The target was a sigma factor-like helix-turn-helix DNA-binding protein from the Paenibacillaceae, or possibly one domain of it.

Target sequence: MMNKDPFYGARTYAVQYQLDHTKGVRKLLSDRYLIAERRYKGDTDASDILIDLSRAIDMASLSDKQAEAVALVYGYWQLTQQEAGQVMQVSQKQVSTYLTGAIRAITAVFKEWEYGQIIVELAWEEEADYVAESGSNPYSIHS

Starting binder, a 63-residue minibinder: SISKEEKRRLFLEFVNIFLDEPLSPEEEKELLEKVIKIYGYEDLSDSIKKKMNKNYDFLEEEQ

Folding the sequences together gives this model.
Amino acid sequence: MMNKDPFYGARTYAVQYQLDHTKGVRKLLSDRYLIAERRYKGDTDASDILIDLSRAIDMASLSDKQAEAVALVYGYWQLTQQEAGQVMQVSQKQVSTYLTGAIRAITAVFKEWEYGQIIVELAWEEEADYVAESGSNPYSIHS
Amino acid sequence: SISKEEKRRLFLEFVNIFLDEPLSPEEEKELLEKVIKIYGYEDLSDSIKKKMNKNYDFLEEEQ
Repeated sequence: MMNKDPFYGARTYAVQYQLDHTKGVRKLLSDRYLIAERRYKGDTDASDILIDLSRAIDMASLSDKQAEAVALVYGYWQLTQQEAGQVMQVSQKQVSTYLTGAIRAITAVFKEWEYGQIIVELAWEEEADYVAESGSNPYSIHS
Repeated sequence: SISKEEKRRLFLEFVNIFLDEPLSPEEEKELLEKVIKIYGYEDLSDSIKKKMNKNYDFLEEEQ
């Protein structure tokens, strides 16, 4: 069986994120767990953008409600906006408003950093499992 | 009750750990428990608890 040969059957695809626009930042937030699981091994741009997203969120000075909405919808639990509304005891529309404000603040950070279009190369799900299990990033920067 | 600044720091820490490097299972559980307790999420419906606990055996106590 040669299916696990690293040179056989590998597939990747490119995803674009326009980080000086709110649509691009929202797309990045939506995809962050996909990026963490499926990034092509050795793609330092994918690792760098996850680190930069974390730093941009820190620098955005989000309100308590904005931070809560981001954490519930885009964080570990990945709740829908309706579910986040139930948790936060507000309407789904209010969650959307918090998220829009948060995304604008994060986008402003990326604009200040002079970010534009970023391209991330991702592996397919089975390739991501193979790569992610075998490798910690030996070049991860302590930050 | 904790300050607004401390609540915000906790949530940003929660978000940031999943962007940078996976925590050990013990570290992840500890952070999630802290977030749940501080924000009062213990009394959520079973459907939301199940979704919150995909990798956390929190809902098995309810079976």

The site spread across several target helices and their connecting loops. It included nonpolar residues such as Ile57, Ala71 and Val87, the aromatics Tyr33, Tyr40, Tyr76 and Trp77, and charges such as Arg32, Asp58, Asp64 and Glu83. All the structures and binding changes described here were computational predictions rather than observations.

Each variant was built on the best design so far, the reference, and compared with it. The starting binder held that role first. It had no reliably predicted position on the target, so none of its residues could be assigned contacts.

The first variant carried Asn55Tyr, which put an aromatic ring in place of a small amide in a binder loop. Predicted affinity fell. The binder's position remained uncertain, leaving no contacts to explain the drop.

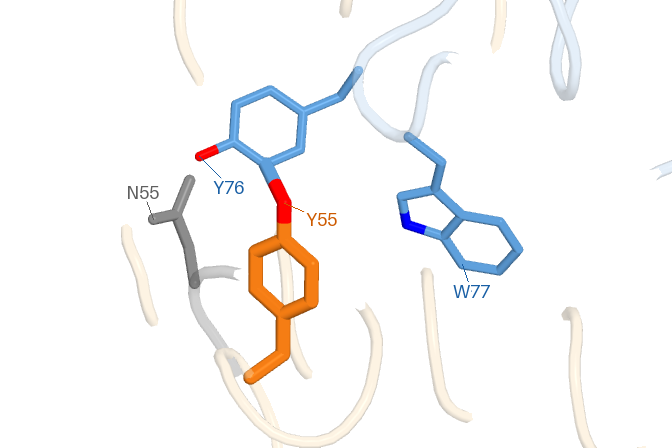
Asn55Tyr near target Tyr76 and Trp77, with the old binder laid onto the new pose, the old side chain in gray, the new one in orange and target residues in blue. Dashes in these pictures mark polar contacts in a single prediction; the text follows the consensus of the predictions, so the two can differ.

The next variant combined Asn55Tyr with Val15Tyr, an enlargement in the binder's first helix. This pair also lowered predicted affinity and gave no dependable docking. Since Asn55Tyr had been unfavorable alone, the effect of Tyr15 was unclear.

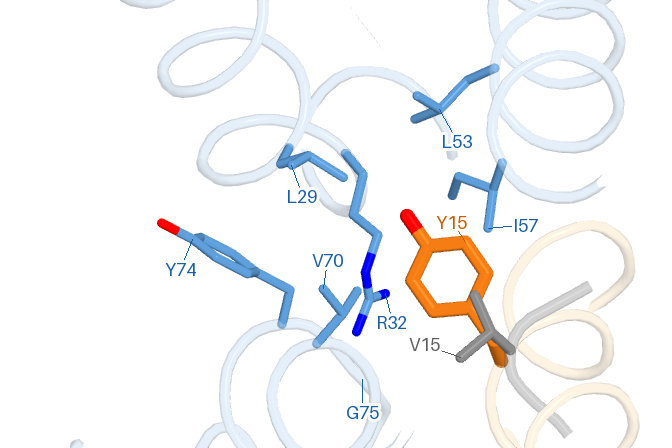
Val15Tyr with target residues including Arg32, Ile57, Val70 and Tyr74.

Phe18Tyr added a hydroxyl to a ring in the loop after the first helix. Predicted affinity went down, and the complex was too uncertain to show why.

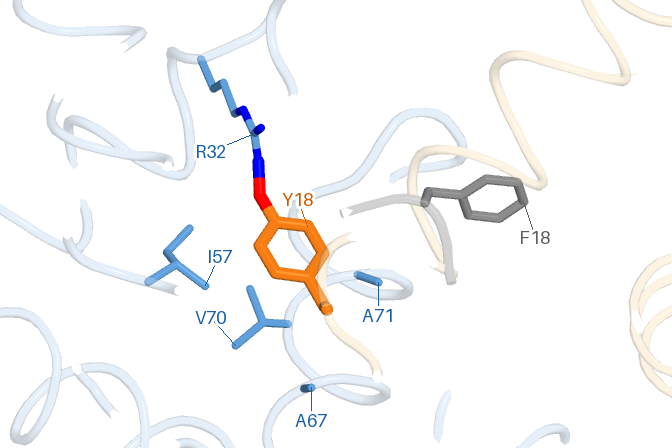
Phe18Tyr with target Arg32, Ile57, Ala67, Val70 and Ala71, the old binder overlaid on the new pose.

In the binder's second helix, Ile36Val shortened a branched side chain by one carbon. The result was a fall in predicted affinity, with the binder still unplaced. A little nonpolar packing may have been lost.

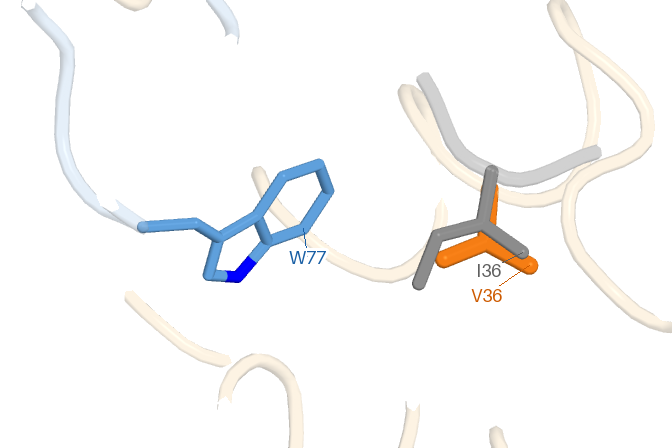
Ile36Val beside target Trp77.

Phe11Ala cut a ring in the first helix back to a methyl group. Predicted affinity dropped. No trustworthy interface emerged, though removing so much hydrophobic surface could have cost packing within the binder or against the target.

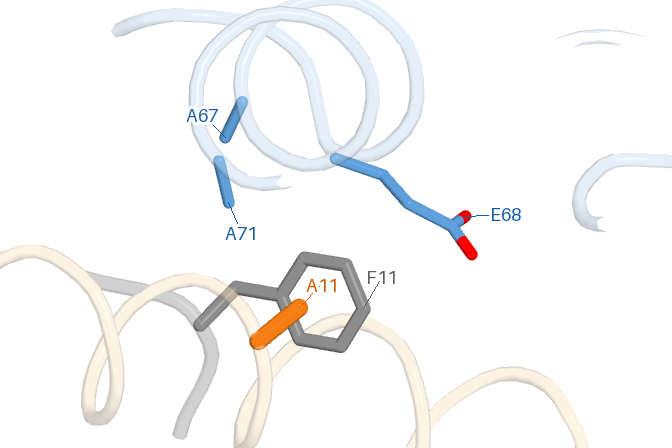
Phe11Ala with target Ala67, Glu68 and Ala71.

Glu28Pro and Tyr39Glu came together in the second helix, one adding a rigid proline and the other trading a ring for an acid. Predicted affinity stayed about level, and the reference was retained. With the docking unresolved, two neutral swaps could not be distinguished from two that cancelled.

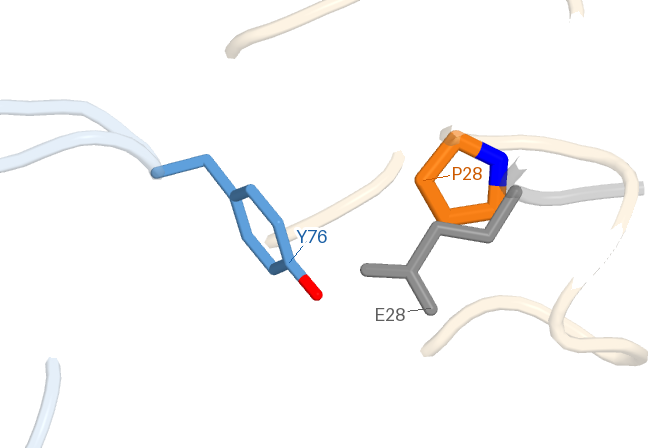
Glu28Pro beside target Tyr76.

Another pair shortened a polar side chain in the first helix, Asn16Ser, and added a positive charge in the second, Tyr39Arg. Together they lowered predicted affinity. There was again no credible complex, and neither swap could be singled out.

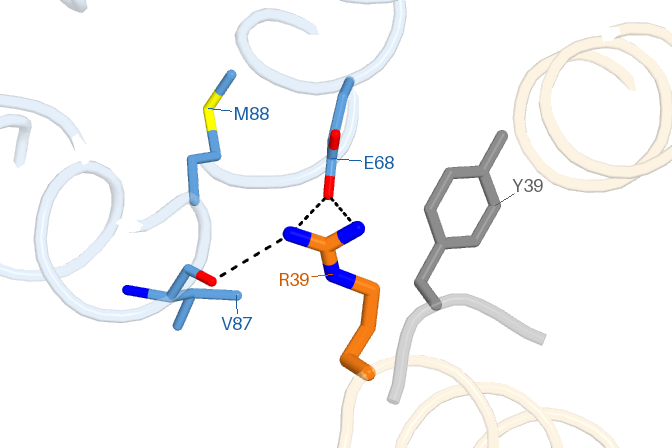
Tyr39Arg with target Glu68, Val87 and Met88.

Met52Glu replaced a flexible, nonpolar side chain in the binder's third helix with a charged one. Predicted affinity fell here too, with no settled binding position to suggest a cause.

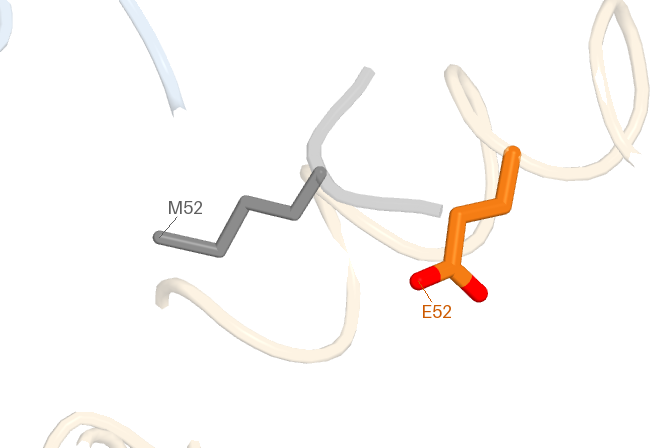
Met52Glu with the old binder laid onto the new pose and no target residue near enough to be drawn.

Leu12Asp placed a short acid in the first helix. Predicted affinity declined and the docking stayed ambiguous. Aspartate favors helices much less than leucine does, which may have contributed.

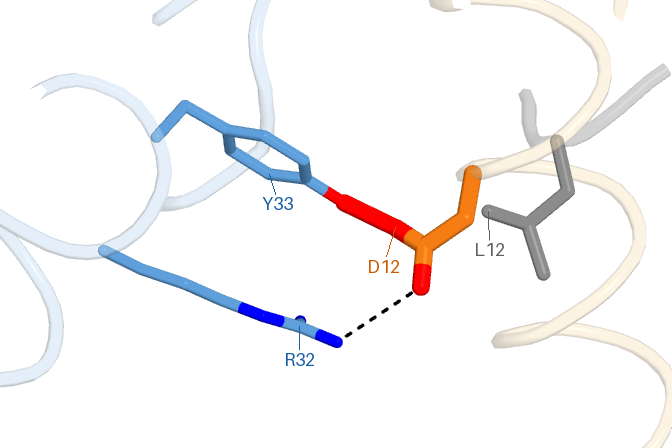
Leu12Asp near target Arg32 and Tyr33, the old binder overlaid on the new pose.

Leu44Gln exchanged a hydrophobic side chain for a neutral polar one in the loop before the third helix. Predicted affinity rose, and this variant became the reference. The binder now had a well-defined position, with Gln44 resting against target Val87. That contact hardly explained the gain, since leucine could also have packed on a valine. Perhaps glutamine better suited a partly exposed loop and helped one arrangement prevail.

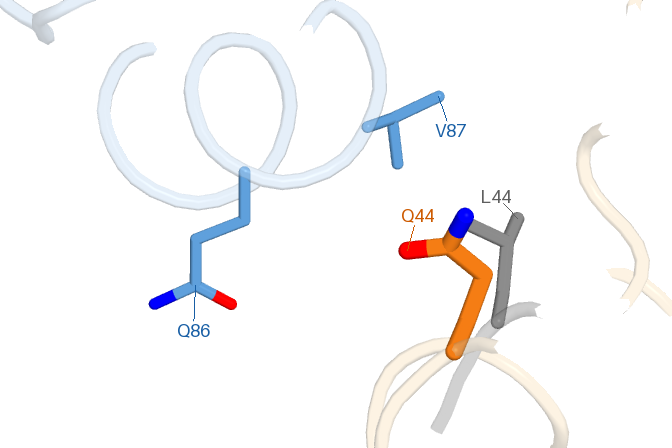
Leu44Gln with target Gln86 and Val87.

On that background, Val15Ile and Phe18Gly were made together. Binder Val15 had touched target Ala71 and made a backbone hydrogen bond to Arg32, while binder Phe18 had lain against target Tyr33 and Tyr76. Predicted affinity rose sharply, and both swaps were carried into the new reference. Ile15 kept the valine's contacts and also reached target Ile57 and Val70, whereas Gly18 only grazed Tyr33 and Ala36.

The surroundings adjusted as well. Binder Ile17 gained a backbone hydrogen bond to target Tyr33, and binder Leu19 left Ser54 and packed against that same tyrosine. Binder Arg8 traded a hydrogen bond to the target's Leu62 backbone for a salt bridge with Asp58, and binder Phe14 lost touch with Tyr76. Isoleucine plausibly filled the nonpolar patch better while glycine let the loop settle, but neither was tested alone.

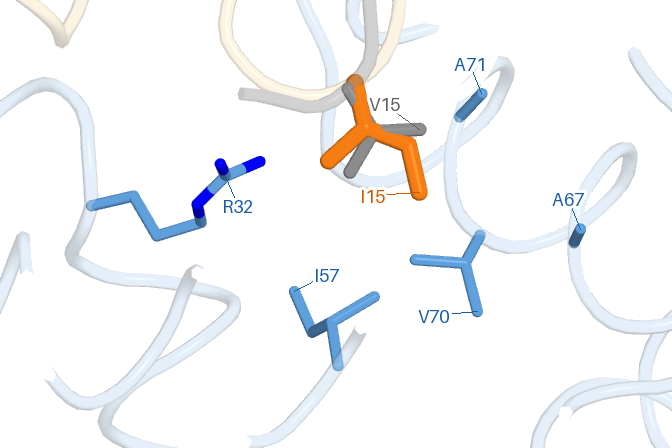
Val15Ile with target Arg32, Ile57, Ala67, Val70 and Ala71.

Phe14Leu removed a first-helix ring that had packed against target Ala71 and Trp77. Predicted affinity fell steeply. Leu14 still met Ala71 but no longer reached Trp77, and new contacts from binder Lys4 to target Asp64 and from Arg8 to the Leu62 backbone did not compensate. The ring's length and flat face were probably needed to span the gap to the tryptophan.

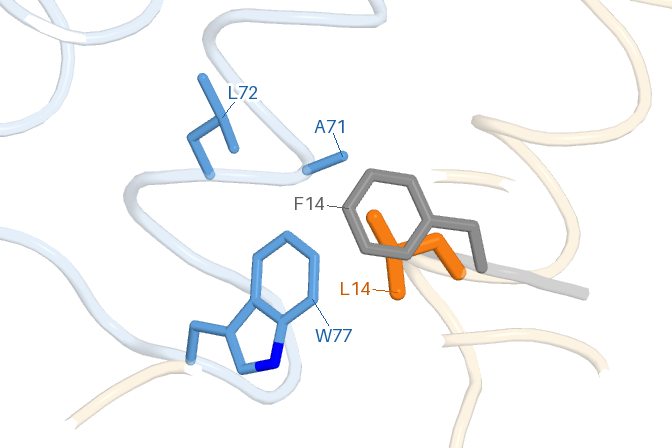
Phe14Leu with target Ala71, Leu72 and Trp77.

Lys51Tyr changed a third-helix lysine that had lain along target Leu79 and Glu83, forming a salt bridge with the latter. There was a large fall in predicted affinity. Tyr51 packed against Glu83 and Gln86 and hydrogen-bonded to Gln86, but the charge pair and the Leu79 contact were gone. Farther away, binder Arg8 lost its bridge to Asp58, and binder Ile17 and Leu32 left Tyr76 as Leu23 met it. Lysine seemed to fit because it offered both a greasy stem and a positive tip.

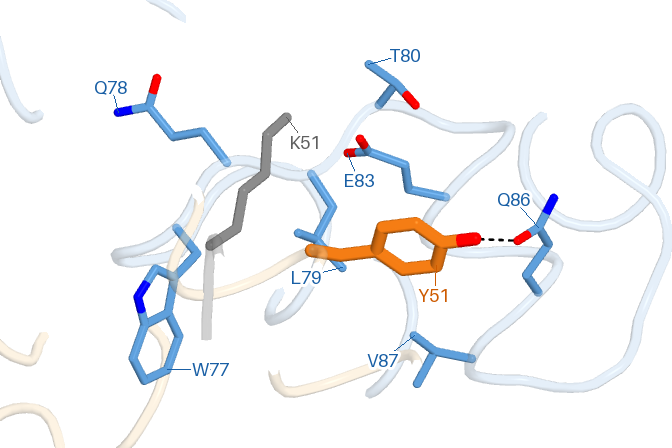
Lys51Tyr with target residues including Leu79, Glu83 and Gln86.

The neighboring swap, Met52Phe, replaced a residue that had packed against target Trp77 and Val87 and made a backbone hydrogen bond to Trp77. Predicted affinity dropped heavily. Phe52 still touched Trp77 but lost both Val87 and the hydrogen bond, and the binder shifted on the target. Binder Arg8 and Leu12 came away from Asp58, and Ile17 from Tyr76. Taken with the earlier fall for glutamate, this suggested a need for a side chain both nonpolar and pliable.

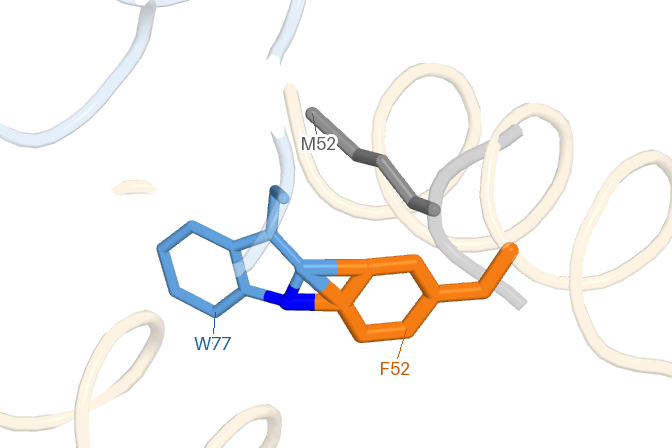
Met52Phe beside target Trp77, with the old binder laid onto the new pose.

Leu32Arg put a charge on the second helix, where leucine had nestled against target Tyr76 and Trp77. Predicted affinity fell. The arginine made only glancing contact with Trp77. Around target Tyr76, binder Glu28 and Tyr56 gained hydrogen bonds while Lys54 and Asn55 lost theirs. A compact hydrophobic side chain apparently suited the two rings better than a long one whose tip needed water.

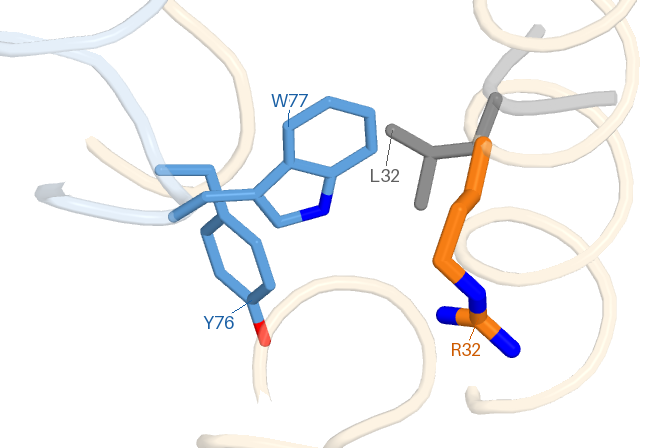
Leu32Arg with target Tyr76 and Trp77.

Asn16Ser was then made on its own, removing an amide that had hydrogen-bonded to target Arg32 and Ser54. Predicted affinity was essentially unchanged, and the reference kept its asparagine. Ser16 made neither bond and just brushed Ser54. Those bonds evidently added little, as often happens when water can satisfy the same groups.

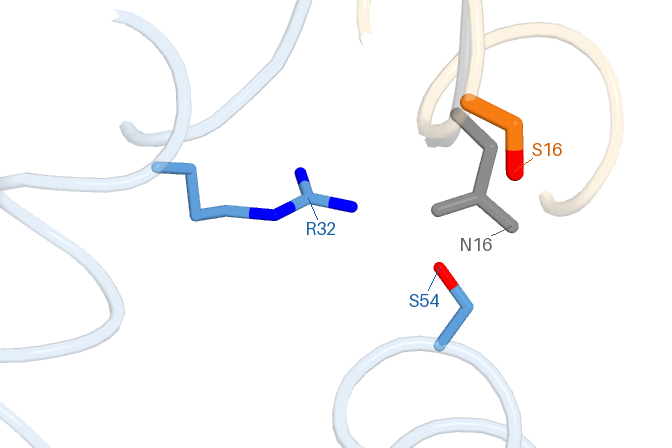
Asn16Ser with target Arg32 and Ser54.

Arg8Phe and Asn16Thr were paired in the first helix, where the arginine had formed its salt bridge with target Asp58 and the asparagine its bonds to Arg32 and Ser54. Predicted affinity fell a long way. Phe8 lay against Ile57 and Asp58, and Thr16 scarcely reached the asparagine's partners. Binder Ile17 also lost its backbone bond to Tyr33, and Leu12 its contact with Asp58. Because serine had been tolerated at position 16, replacing the charge pair with a ring was the likelier cause, although threonine's branching could also have disturbed the helix.

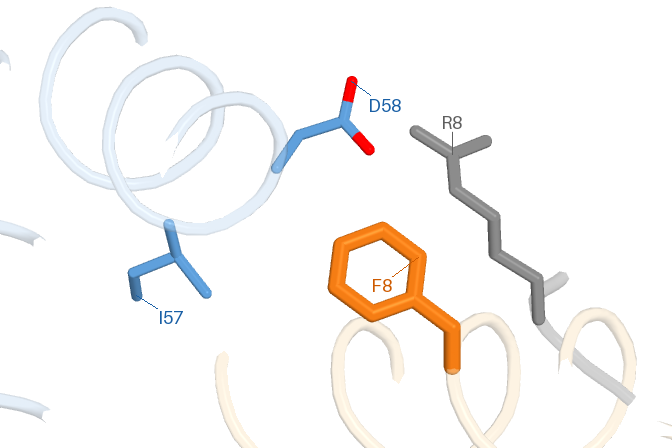
Arg8Phe with target Ile57 and Asp58.

Glu21Lys reversed the charge of a binder loop residue that had made no persistent contact with the target. Predicted affinity rose, and the swap was kept. Lys21 itself only skimmed target Tyr40, but binder Gly18 gained a backbone hydrogen bond to that tyrosine and Pro22 packed against it. Binder Lys7 also formed a salt bridge with target Asp64, while Asn16 lost its bond to Arg32 and Lys54 left Tyr76. The benefit was probably indirect, through a repositioned loop or a better charge balance against a site with several acids.

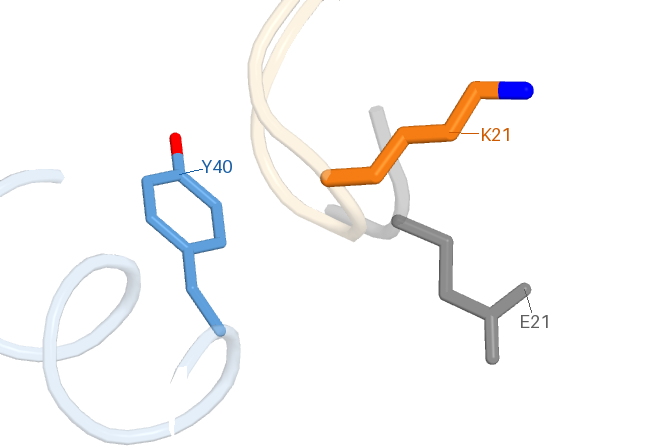
Glu21Lys beside target Tyr40, the old binder overlaid on the new pose.

That variant was the best overall, carrying Val15Ile, Phe18Gly, Glu21Lys and Leu44Gln. Its predicted affinity was far above that of the start, and its interface was modelled with confidence.

Final sequence: SISKEEKRRLFLEFINIGLDKPLSPEEEKELLEKVIKIYGYEDQSDSIKKKMNKNYDFLEEEQ

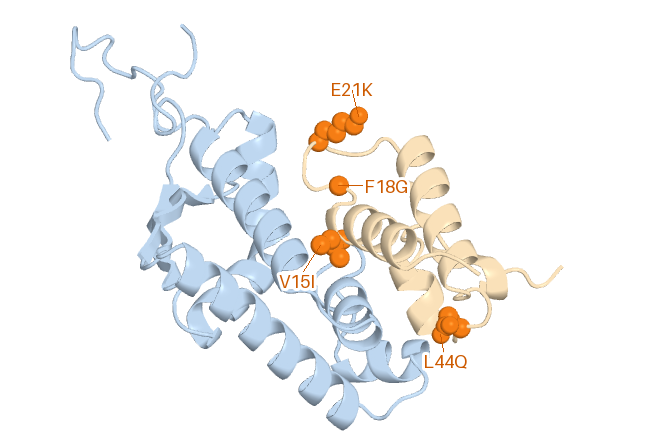
The final complex, with the target in pale blue, the binder in pale orange and the side chains that differ from the start as orange spheres.

The predictions favored a hydrophobic center with closely fitted side chains. Binder Phe11 and Ile15 covered target Ile57 and Ala71, and position 14 did best with a ring that reached from Ala71 to Trp77. That tryptophan was also met by binder Leu32, Ile36, Tyr41 and Met52, with a compact nonpolar residue preferred at 32 and flexible methionine at 52. Binder Tyr41 and Ile48 extended the packing to target Val87, though neither was varied.

Around that center, the predictions favored positive binder residues facing target acids: Lys51 at Glu83 and, on less direct evidence, Arg8 at Asp58 and Lys7 at Asp64. The loops did best with glutamine at 44, lysine at 21 and glycine at 18, the last tested only alongside Ile15, while position 16 tolerated serine. The swaps to avoid, by these predictions, were those that shrank the central hydrophobic residues, put a charge against Trp77, forced a rigid ring into position 52, or gave up a salt bridge for aromatic bulk.